The binder studied here covers one face of ZapA, where a β-hairpin lies beside the start of a long helix. The exposed edge of a strand offers its backbone for pairing, the hairpin turn presents an aromatic ring, and acidic and basic side chains are scattered around a small greasy patch. ZapA is a bacterial cell division protein that associates with FtsZ; this one comes from Acidobacteriota, and the sequence shown may be one domain of it. The binder is an antibody Fv, with a heavy chain (HC) and a light chain (LC). Every structure, gain, loss and neutral result below is a computational estimate, not a measurement.

Target, ZapA: MSQEEVVTTTEVEIFGATYVLRSGQDREYLAALADEVDRRMCELSEHLEQVDPGRLAILVALNLADELTRNRKHYDGERGEIENRVTELTDRLAEALEG

Starting design, HC and LC: VH: QVQLLESGGGLVQPGRSLRLSCAASGFTISSAGIHWVRQPPGKGLEWVSGSTRGRGKIVYADSVKGRFTISRDSAKNSLHLQMNSLRVEDTALYYCAKSTIVVDLDTFEGELRVIWGQGTMVTVSS VL: AIRMTQSPSSLSASVGDRVTITCRASQSISSYLNWYQQKPGKAPNLLIYAASSLASGVPSRFSGSGSGTDFTLTISSLQPEDFATYYCQQELSAPWTFGGGTKVEIK

Computed backbone of the complex, before any changes:
Amino acid sequence: MSQEEVVTTTEVEIFGATYVLRSGQDREYLAALADEVDRRMCELSEHLEQVDPGRLAILVALNLADELTRNRKHYDGERGEIENRVTELTDRLAEALEG
Amino acid sequence: QVQLLESGGGLVQPGRSLRLSCAASGFTISSAGIHWVRQPPGKGLEWVSGSTRGRGKIVYADSVKGRFTISRDSAKNSLHLQMNSLRVEDTALYYCAKSTIVVDLDTFEGELRVIWGQGTMVTVSS
Amino acid sequence: AIRMTQSPSSLSASVGDRVTITCRASQSISSYLNWYQQKPGKAPNLLIYAASSLASGVPSRFSGSGSGTDFTLTISSLQPEDFATYYCQQELSAPWTFGGGTKVEIK
């Protein structure tokens, strides 16, 4: 049985739509994530003709996945001699996102 | 619980102005996901104004463009619809409505919720 | 603006009948289509969003289908409380236009 986490709600705006996010995560953290996604969607949309918001979100998700993958390769390449997991937060975060 | 309340309707002569308010409780109002919709007596729903996706440009129906303006009152947590140069055909019950996407990040379930106010009646006649 | 054409404008049906209402968009709106029910003297209530997703608390006799330009609302077995006017609305891009409505009368 997992421990119950405090579930909070955070209201954010992403690409002109209002979302209420229910999560155990910190409100300021979720707001910062939403702001980053909103920024990427708005920036990308300025260079495309009228695009379905869902397709736009997939493109942003692919860009984010690419950045994550490159960051992991960089860290793995520099930690060959140290088994200490100083930056293990990234792996634990990735595992949490997979659920 | 989240709620919307319209106010400011009334009887007015053609050519005059009215200012409607959409007051929010339970959330901080912004133009995102907020629509003004009107319904003339005995007729269908007509979208009046709201914001675009993306950077949130305000768009108006052609029938009211240039006469109606949306503004935000942060101190009162309200959006206002300023209606100038009113015409008989602007007679309607005016609603504001809020669209919100509720997402559970643990279960990945989501649903659209739309809340409506009760409406405020605007009658334009001489 | 995307025009929404709804038909029929009115219909009469008996309790238990299957009722079908159609909505056509002037250009593709993918699945960005909502259905609303409005009873006299009341604000509209959301029935269906994203063309086919049932809103919370809506009876399962309501269903929506379609994508692109052609959409359908179906009531599988009409009940007395389903007397109302039904509207489609596109939600792809502003202006968020409504269809003209379909008045359903029960006889």
């Amino acid at each position: 049985m997992s421990q119950e986490e405090v579930v909070t709600t955070t209201e954010v705006e992403i690409f002109g739509a209002t979302y209420v996010l229910r999560s155990g995560q910190d409100r300021e953290y979720l707001a910062a994530l939403a702001d980053e996604v909103d920024r990427r969607m708005c920036e990308l949309s300025e260079h495309l003709e009228q695009v379905d918001p869902g397709r736009l979100a997939i493109l942003v998700a692919l860009n984010l996945a690419d950045e994550l993958t490159r960051n992991r390769k960089h860290y793995d390449g520099e930690r060959g001699e140290i088994e200490n997991r100083v930056t293990e937060l990234t792996d634990r975060l990735a595992e949490a996102l997979e659920g | 619980q989240v709620q919307l309340l319209e106010s400011g309707g009334g009887l007015v002569q053609p050519g005059r102005s009215l200012r409607l308010s959409c007051a929010a409780s339970g959330f901080t109002i912004s133009s995102a996901g907020i629509h003004w919709v009107r319904q003339p007596p005995g007729k269908g729903l007509e979208w009046v104004s709201g914001s675009t996706r993306g950077r949130g440009k305000i768009v108006y129906a052609d029938s009211v463009k240039g006469r109606f303006t949306i503004s935000r009152d942060s101190a009162k947590n309200s959006l206002h619809l300023q209606m100038n140069s009113l015409r008989v055909e602007d007679t309607a019950l005016y609603y504001c409505a809020k669209s919100t996407i509720v997402v559970d990040l643990d279960t990945f379930e989501g649903e659209l919720r739309v809340i409506w106010g009760q409406g405020t009646m605007v009658t334009v006649s001489s | 603006a995307i025009r929404m054409t709804q038909s029929p404008s009115s219909l009469s049906a008996s309790v238990g009948d299957r009722v079908t209402i159609t909505c056509r968009a002037s250009q593709s709106i993918s699945s960005y289509l909502n259905w609303y029910q409005q009873k006299p003297g009341k604000a509209p209530n959301l029935l269906i969003y994203a063309a086919s997703s049932l809103a919370s608390g809506v009876p399962s006799r309501f269903s929506g289908s379609g994508s692109g330009t052609d959409f359908t609302l179906t009531i599988s077995s009409l009940q007395p409380e389903d007397f109302a006017t039904y509207y489609c609305q596109q939600e792809l891009s502003a202006p968020w236009t409504f269809g003209g409505g379909t008045k359903v009368e029960i006889k």

Residues are numbered sequentially along each chain, not by an antibody scheme. In the starting model, CDR-H3 lies along the target strand running from T18 to S23. HC I101, V103 and L105 form backbone hydrogen bonds there, and the L105 side chain packs on the target's L21, S23 and L30. In CDR-H2, HC R53 packs on the target's F15 and P53, while HC R55 forms a salt bridge with E46. HC A32 and S30, in CDR-H1, meet the target's E13. LC Y32 hydrogen-bonds to D52 and to the backbone of G54. This design is the first template.

## Design 1: HC positions 32 and 105

A to F at position 32 and L to F at position 105, both in HC, leave a binder predicted to be weaker than the template. In the template, A32 packs on the target's E13 and makes a backbone hydrogen bond to T18. F32 packs on E13 and G16, but that hydrogen bond is gone. F105 keeps its backbone pairing with R22 and its packing on S23 and L30, yet loses L21. The larger phenylalanine ring probably fits this patch less well than leucine, although the two mutations cannot be separated. The template is unchanged.

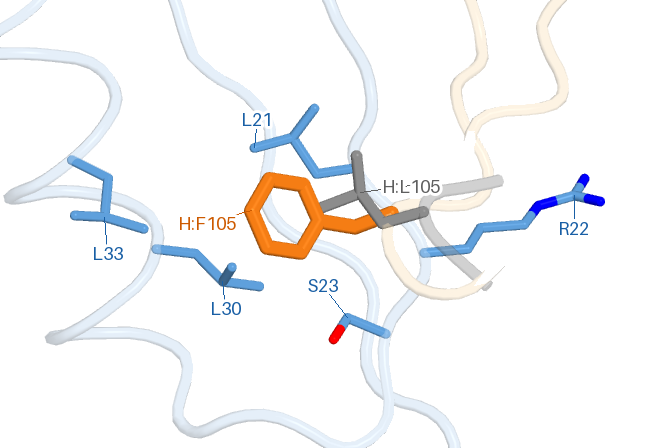
HC L to F at position 105, with the old side chain in gray, the new one in orange and the target's residues, including L21, R22, S23 and L30, in blue. Here and below, any dashes link polar atoms that lie close in one sampled model; only those that persist from model to model count as bonds in the text.

## Design 2: HC positions 29 and 106

It is I to S at position 29 and D to R at position 106, both in HC, whose consequences are reported here: binding is predicted to improve. Neither original residue holds a steady contact with the target, and S29 does not either. R106, in CDR-H3, comes loosely near the target's E5, V7, R22 and G24. Elsewhere, G33 gains a backbone hydrogen bond to T18 and T100 packs on T18, while S30 loses its hydrogen bond to E13 and R55 its salt bridge with E46. A plausible reason for the gain is that position 106 now carries a positive charge near acidic E5 instead of a negative one, but S29 may also contribute. Both mutations enter the template.

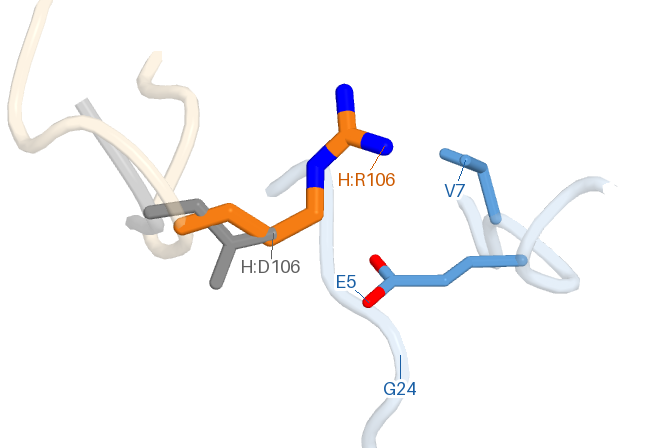
HC D to R at position 106, shown with the target's E5, V7 and G24.

## Design 3: HC position 105 and LC position 92

With L to R at position 105 of HC and L to F at position 92 of LC, the binder may well bind the target far less avidly, by these predictions. In the template, HC L105 packs on the target's L21, S23 and L30, and LC L92, in CDR-L3, sits loosely by D52 and P53. The model finds no dependable placement for the altered binder, so its new contacts cannot be read. Arginine puts a charge where leucine met a largely nonpolar patch, and close to the target's own R22, which likely counts against it. The share due to LC F92 is unknown. The template stays.

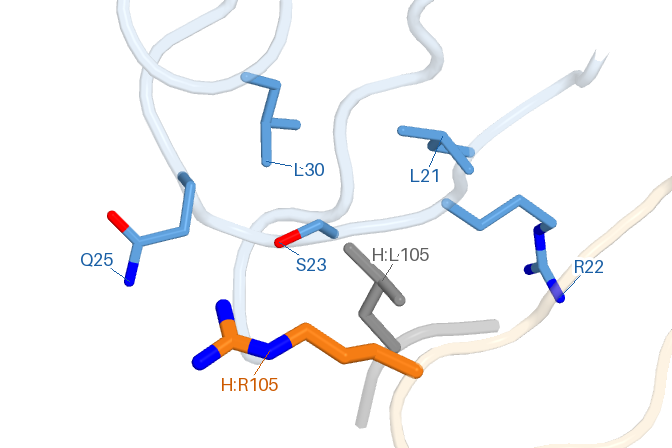
HC L to R at position 105, shown with the target's L21, R22, S23, Q25 and L30.

## Design 4: HC positions 27 and 105

Our calculations indicate that F to L at position 27 and L to N at position 105, both in HC, strongly disfavor complex formation with the target. F27, at the start of CDR-H1, only grazes the target's T9 in the template, whereas L105 packs on L21, S23 and L30 and pairs through its backbone with R22. The altered complex has no trustworthy model to compare. Asparagine is polar and offers little to the greasy side of L21 and L30, a likely part of the loss; the effect of L27 is not isolated. The template is retained.

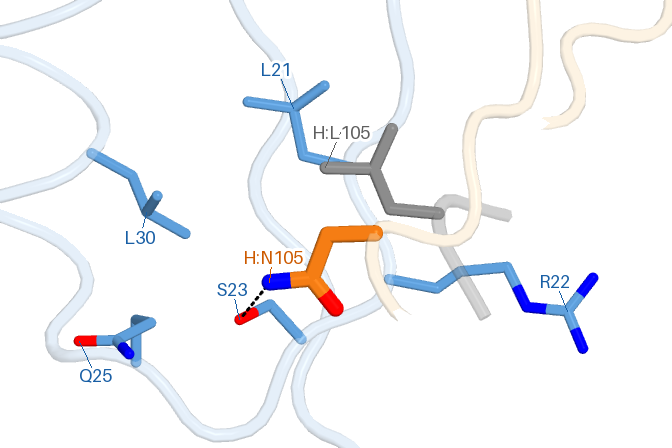
HC L to N at position 105, shown with the target's L21, R22, S23, Q25 and L30.

## Design 5: HC positions 100 and 105

T to N at position 100 and L to Y at position 105, both in HC, leave a far weaker binder, according to the predictions. T100 packs on the target's T18 and V20 in the template, and L105 fills the patch by L21, S23 and L30. Once more the modelled placement is too uncertain to show what replaces these contacts. Tyrosine is both larger than leucine and partly polar, so it may suit the patch poorly, but N100 could be equally responsible. Neither mutation is carried forward.

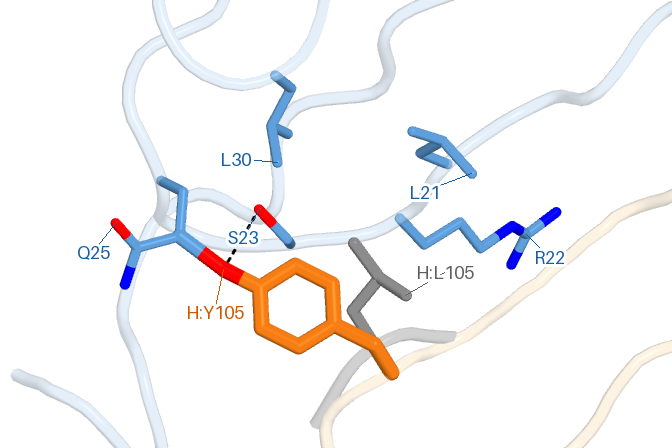
HC L to Y at position 105, shown with the target's L21, R22, S23, Q25 and L30.

## Design 6: HC positions 32 and 54

It is A to L at position 32 and G to S at position 54, both in HC, whose consequences are reported here: predicted binding holds at about the template's level. A32 lies loosely against the target's E11, E13 and T18, and L32 packs more firmly on E11. G54, in CDR-H2, brushes F15 and G16; S54 has no lasting contact, though neighboring R53 now packs on G16. The small gains and losses may offset each other. With no clear advantage, the template stays as it is.

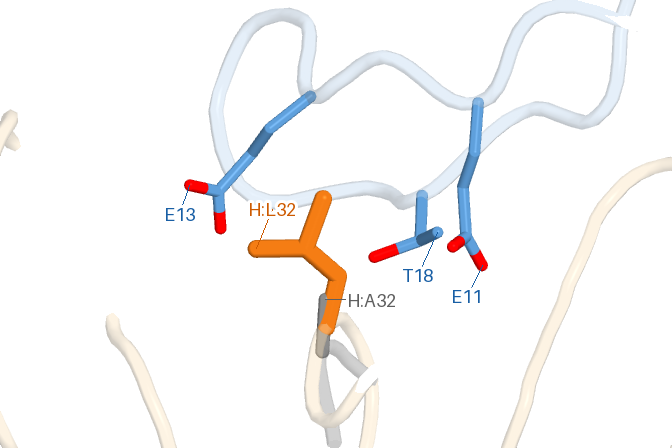
HC A to L at position 32, shown with the target's E11, E13 and T18.

## Design 7: HC positions 53 and 105

With R to L at position 53 and L to N at position 105, both in HC, the binder may well bind the target much less avidly, as computed. R53 packs on the target's F15 and P53 in the template, and L105 on L21, S23 and L30. No reliable arrangement emerges for the new pair. Polar asparagine in a largely nonpolar patch again offers a likely reason, as in design 4, and it leaves L53 without a fair test. The template does not change.

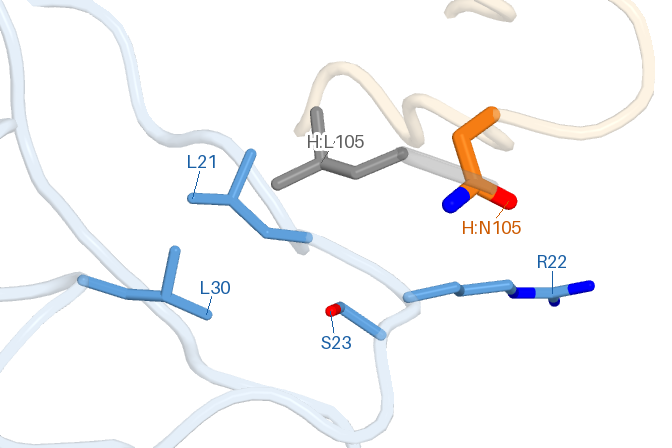
HC L to N at position 105, shown with the target's L21, R22, S23 and L30.

## Design 8: HC positions 28 and 106

Our calculations indicate that T to K at position 28 and R to N at position 106, both in HC, disfavor complex formation with the target. T28 has no steady contact in the template, and K28 comes only loosely near E11. N106 replaces the loose contacts of R106 with a hydrogen bond to the target's E5, while G33 loses its backbone hydrogen bond to T18. Asparagine is neutral, so the expected charge attraction between position 106 and E5 disappears, perhaps at a greater cost than the new hydrogen bond repays. K28 may share the blame. The template, with T28 and R106, is kept.

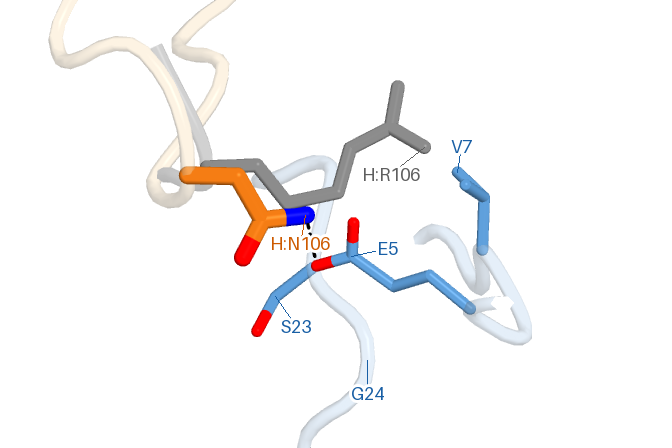
HC R to N at position 106, shown with the target's E5, V7, S23 and G24.

## Design 9: HC position 104 and LC position 92

D to Y at position 104 of HC and L to H at position 92 of LC leave a binder predicted to be far weaker. D104, in CDR-H3, lies loosely near the target's R22, and LC L92 near D52 and P53. The model cannot place the mutated complex with confidence. Tyrosine removes a negative charge close to basic R22, which may matter, but H92 is changed at the same time and neither effect can be assigned. The template remains in place.

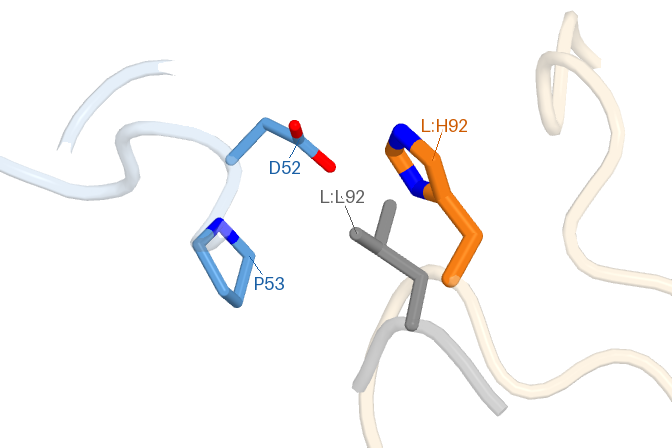
LC L to H at position 92, shown with the target's D52 and P53.

## Design 10: HC positions 53 and 105

It is R to Q at position 53 and L to R at position 105, both in HC, whose consequences are reported here: binding is predicted to worsen greatly. The template's R53 packs on the target's F15 and P53, and its L105 on L21, S23 and L30. What the new side chains touch cannot be read from so uncertain a model. As in design 3, a charged side chain beside L21 and L30 is a likely problem, and Q53 is not tested on its own. The template stands.

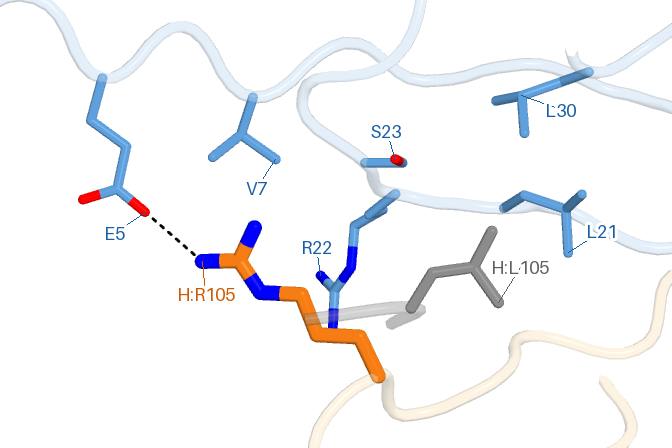
HC L to R at position 105, shown with target residues including L21, R22, S23 and L30.

## Design 11: HC position 106 and LC position 32

With R to Q at position 106 of HC and Y to I at position 32 of LC, the binder may well bind the target less avidly, on these predictions. Q106 forms a hydrogen bond to the target's E5 in place of the looser contacts of R106. LC Y32, in CDR-L1, hydrogen-bonds to D52 and to the backbone of G54 and packs on D52 and P53; I32 keeps none of this. The whole pose shifts, with T28 of HC gaining a hydrogen bond to E11 and G33 losing its own to T18. Isoleucine has no polar group to replace the tyrosine hydroxyl, a probable contributor, though Q106 also gives up a charge. Neither mutation is adopted.

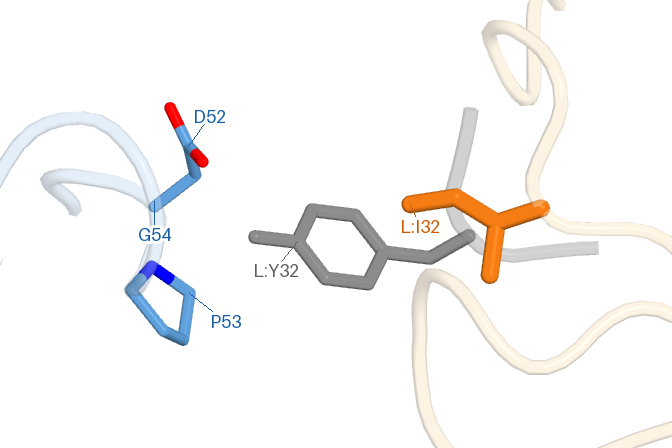
LC Y to I at position 32, shown with the target's D52, P53 and G54.

## Design 12: HC positions 33 and 98

Our calculations indicate that G to F at position 33 and K to E at position 98, both in HC, strongly disfavor complex formation with the target. In the template, G33 makes a backbone hydrogen bond to the target's T18, and K98, at the base of CDR-H3, forms a salt bridge with E11. The mutated interface cannot be modelled dependably. Glutamate would set a negative charge against acidic E11 and so probably contributes to the loss, but bulky F33 is a second suspect. The template keeps G33 and K98.

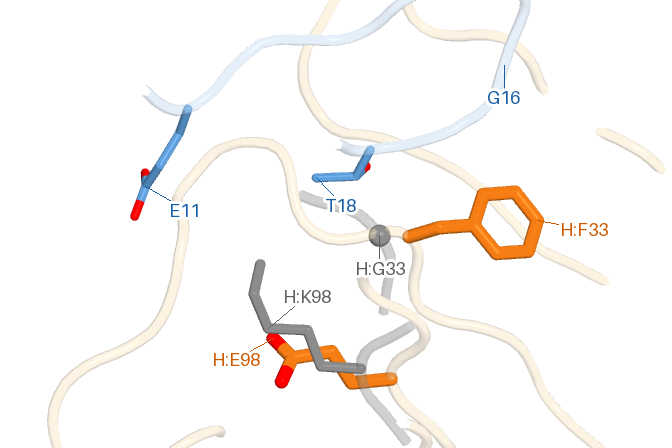
HC G to F at position 33 and K to E at position 98, shown with the target's E11, G16 and T18.

## Design 13: HC positions 28 and 100

T to A at position 28 and T to A at position 100, both in HC, leave a binder predicted to be stronger. T28 has no steady contact in the template; A28 lies loosely near the target's T9 and E11. T100 packs on T18 and V20, and A100 keeps only T18. These contacts do not explain the improvement, and the two mutations are not separated. Both are carried into the template.

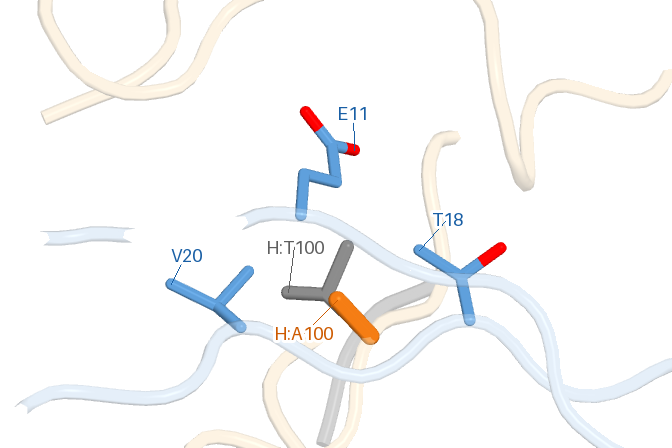
HC T to A at position 100, shown with the target's E11, T18 and V20.

## Design 14: HC position 30 and LC position 92

It is S to I at position 30 of HC and L to Y at position 92 of LC whose consequences are reported here: binding is predicted to worsen. S30 hydrogen-bonds to the target's E11 through both its backbone and its side chain, and I30 has no steady contact. LC Y92 likewise loses the light touch of L92 on D52 and P53. New hydrogen bonds from S31 to E13, G54 to F15 and K98 to T18 appear, but G33 loses its bond to T18 and R55 its salt bridges with D35 and D38. Nonpolar isoleucine cannot replace the serine side chain's hydrogen bond, a likely part of the cost. The template is unchanged.

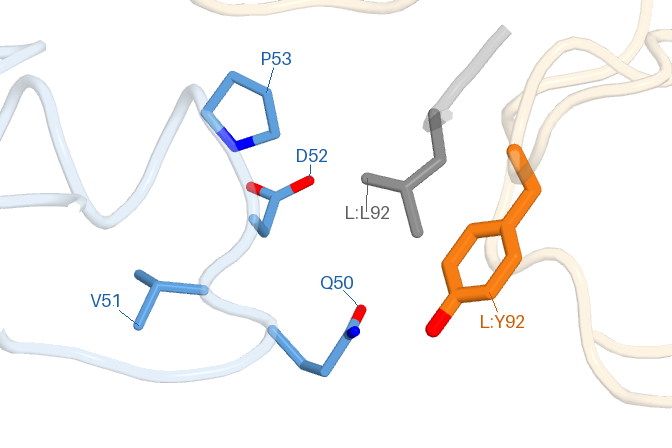
LC L to Y at position 92, shown with the target's Q50, V51, D52 and P53.

## Design 15: HC positions 32 and 103

With A to Y at position 32 and V to I at position 103, both in HC, the binder may well bind the target just as before, the predictions suggest. A32 packs on the target's E13, and Y32 on both E13 and T18. V103 pairs through its backbone with V20 and R22, and I103 does the same, while its side chain packs on Y19 instead of L21. Isoleucine is only slightly larger than valine and equally nonpolar, consistent with a neutral result. The template keeps A32 and V103.

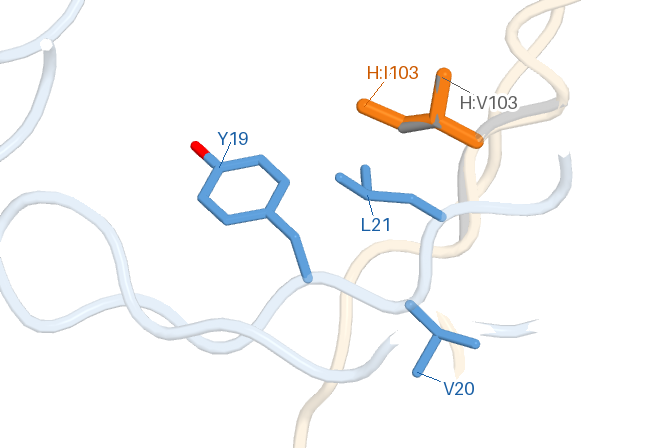
HC V to I at position 103, shown with the target's Y19, V20 and L21.

## Design 16: HC positions 32 and 53

Our calculations indicate that A to L at position 32 and R to Y at position 53, both in HC, favor complex formation with the target. L32 packs on the target's E11 and T18, where A32 packs on E13. Y53 packs on F15 and P53, just as R53 does. G54 gains a backbone hydrogen bond with F15 and V102 packs on R22, while R55 loses its salt bridge with D35. Tyrosine's aromatic ring probably suits F15 and P53 well, but L32 changes alongside it and the gain cannot be divided. Both mutations join the template.

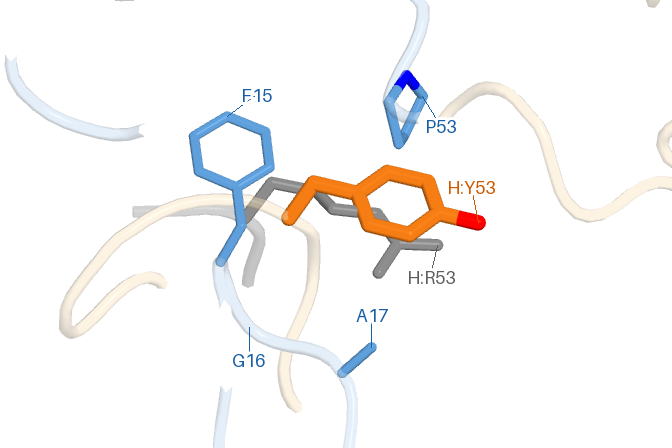
HC R to Y at position 53, shown with the target's F15, G16, A17 and P53.

## Design 17: HC positions 29 and 106

S to D at position 29 and R to Y at position 106, both in HC, leave a far weaker binder by prediction. S29 lies loosely near the target's E11, and D29 has no steady contact. R106 packs on V7; Y106 packs on S23 and hydrogen-bonds to the backbone of G24. F27 gains packing on V20, but S30 loses its backbone hydrogen bond to E11 and L32 its packing on T18. Both mutations make the binder's charge less favorable near the acidic E5 and E11, a plausible reason for the loss, though their shares are unknown. The template is not replaced.

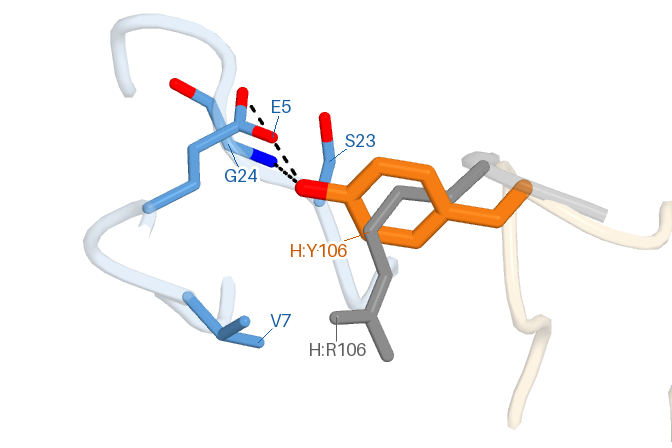
HC R to Y at position 106, shown with the target's E5, V7, S23 and G24.

## The best design and what the target favors

The best design overall is design 16. It differs from the start by six HC mutations: T to A at position 28, I to S at 29, A to L at 32, R to Y at 53, T to A at 100 and D to R at 106. It is predicted to bind far more strongly than the starting design, and its modelled interface is moderately confident.

Best design, HC and LC: VH: QVQLLESGGGLVQPGRSLRLSCAASGFASSSLGIHWVRQPPGKGLEWVSGSTYGRGKIVYADSVKGRFTISRDSAKNSLHLQMNSLRVEDTALYYCAKSAIVVDLRTFEGELRVIWGQGTMVTVSS VL: AIRMTQSPSSLSASVGDRVTITCRASQSISSYLNWYQQKPGKAPNLLIYAASSLASGVPSRFSGSGSGTDFTLTISSLQPEDFATYYCQQELSAPWTFGGGTKVEIK

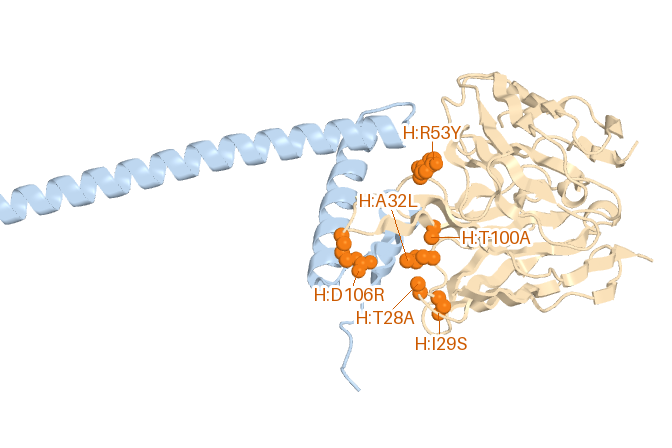
The whole final complex, with the target in pale blue, the binder in pale orange and the side chains that differ from the start as orange spheres.

The predictions favor a binder that pairs with the target's strand from T18 to R22 through the backbone of CDR-H3, with HC I101, V103 and L105 at the center. Position 103 accepts valine or isoleucine. Position 105 appears to need leucine: phenylalanine, tyrosine, asparagine and arginine all occur in weaker designs, always beside another mutation. A nonpolar side chain of moderate size is the safest reading for the patch by L21, S23 and L30.

Around that strand, charge seems to matter. Arginine at HC position 106 is favored near E5, since asparagine, glutamine and tyrosine there all accompany losses. HC K98 faces E11, and the one design that reverses its charge fares far worse, though G33 changes too. HC S30 also serves E11 through hydrogen bonds, and replacing it with isoleucine accompanies a loss.

At HC position 53, tyrosine against F15 and P53 belongs to the best design; leucine and glutamine were tried only beside damaging changes at position 105, so they remain unjudged. HC position 32 tolerates leucine and tyrosine, while phenylalanine appears only in a weaker design that also alters L105. Alanine at positions 28 and 100 arrives with a gain the contacts do not explain.

On the light chain, the predictions favor keeping Y32, whose aromatic ring and hydroxyl serve D52, P53 and G54, and leaving L92 alone, since its phenylalanine, histidine and tyrosine variants all sit in weaker designs. Above all, they advise against polar, charged or bulky aromatic side chains at HC position 105, and against added negative charge facing E5 and E11.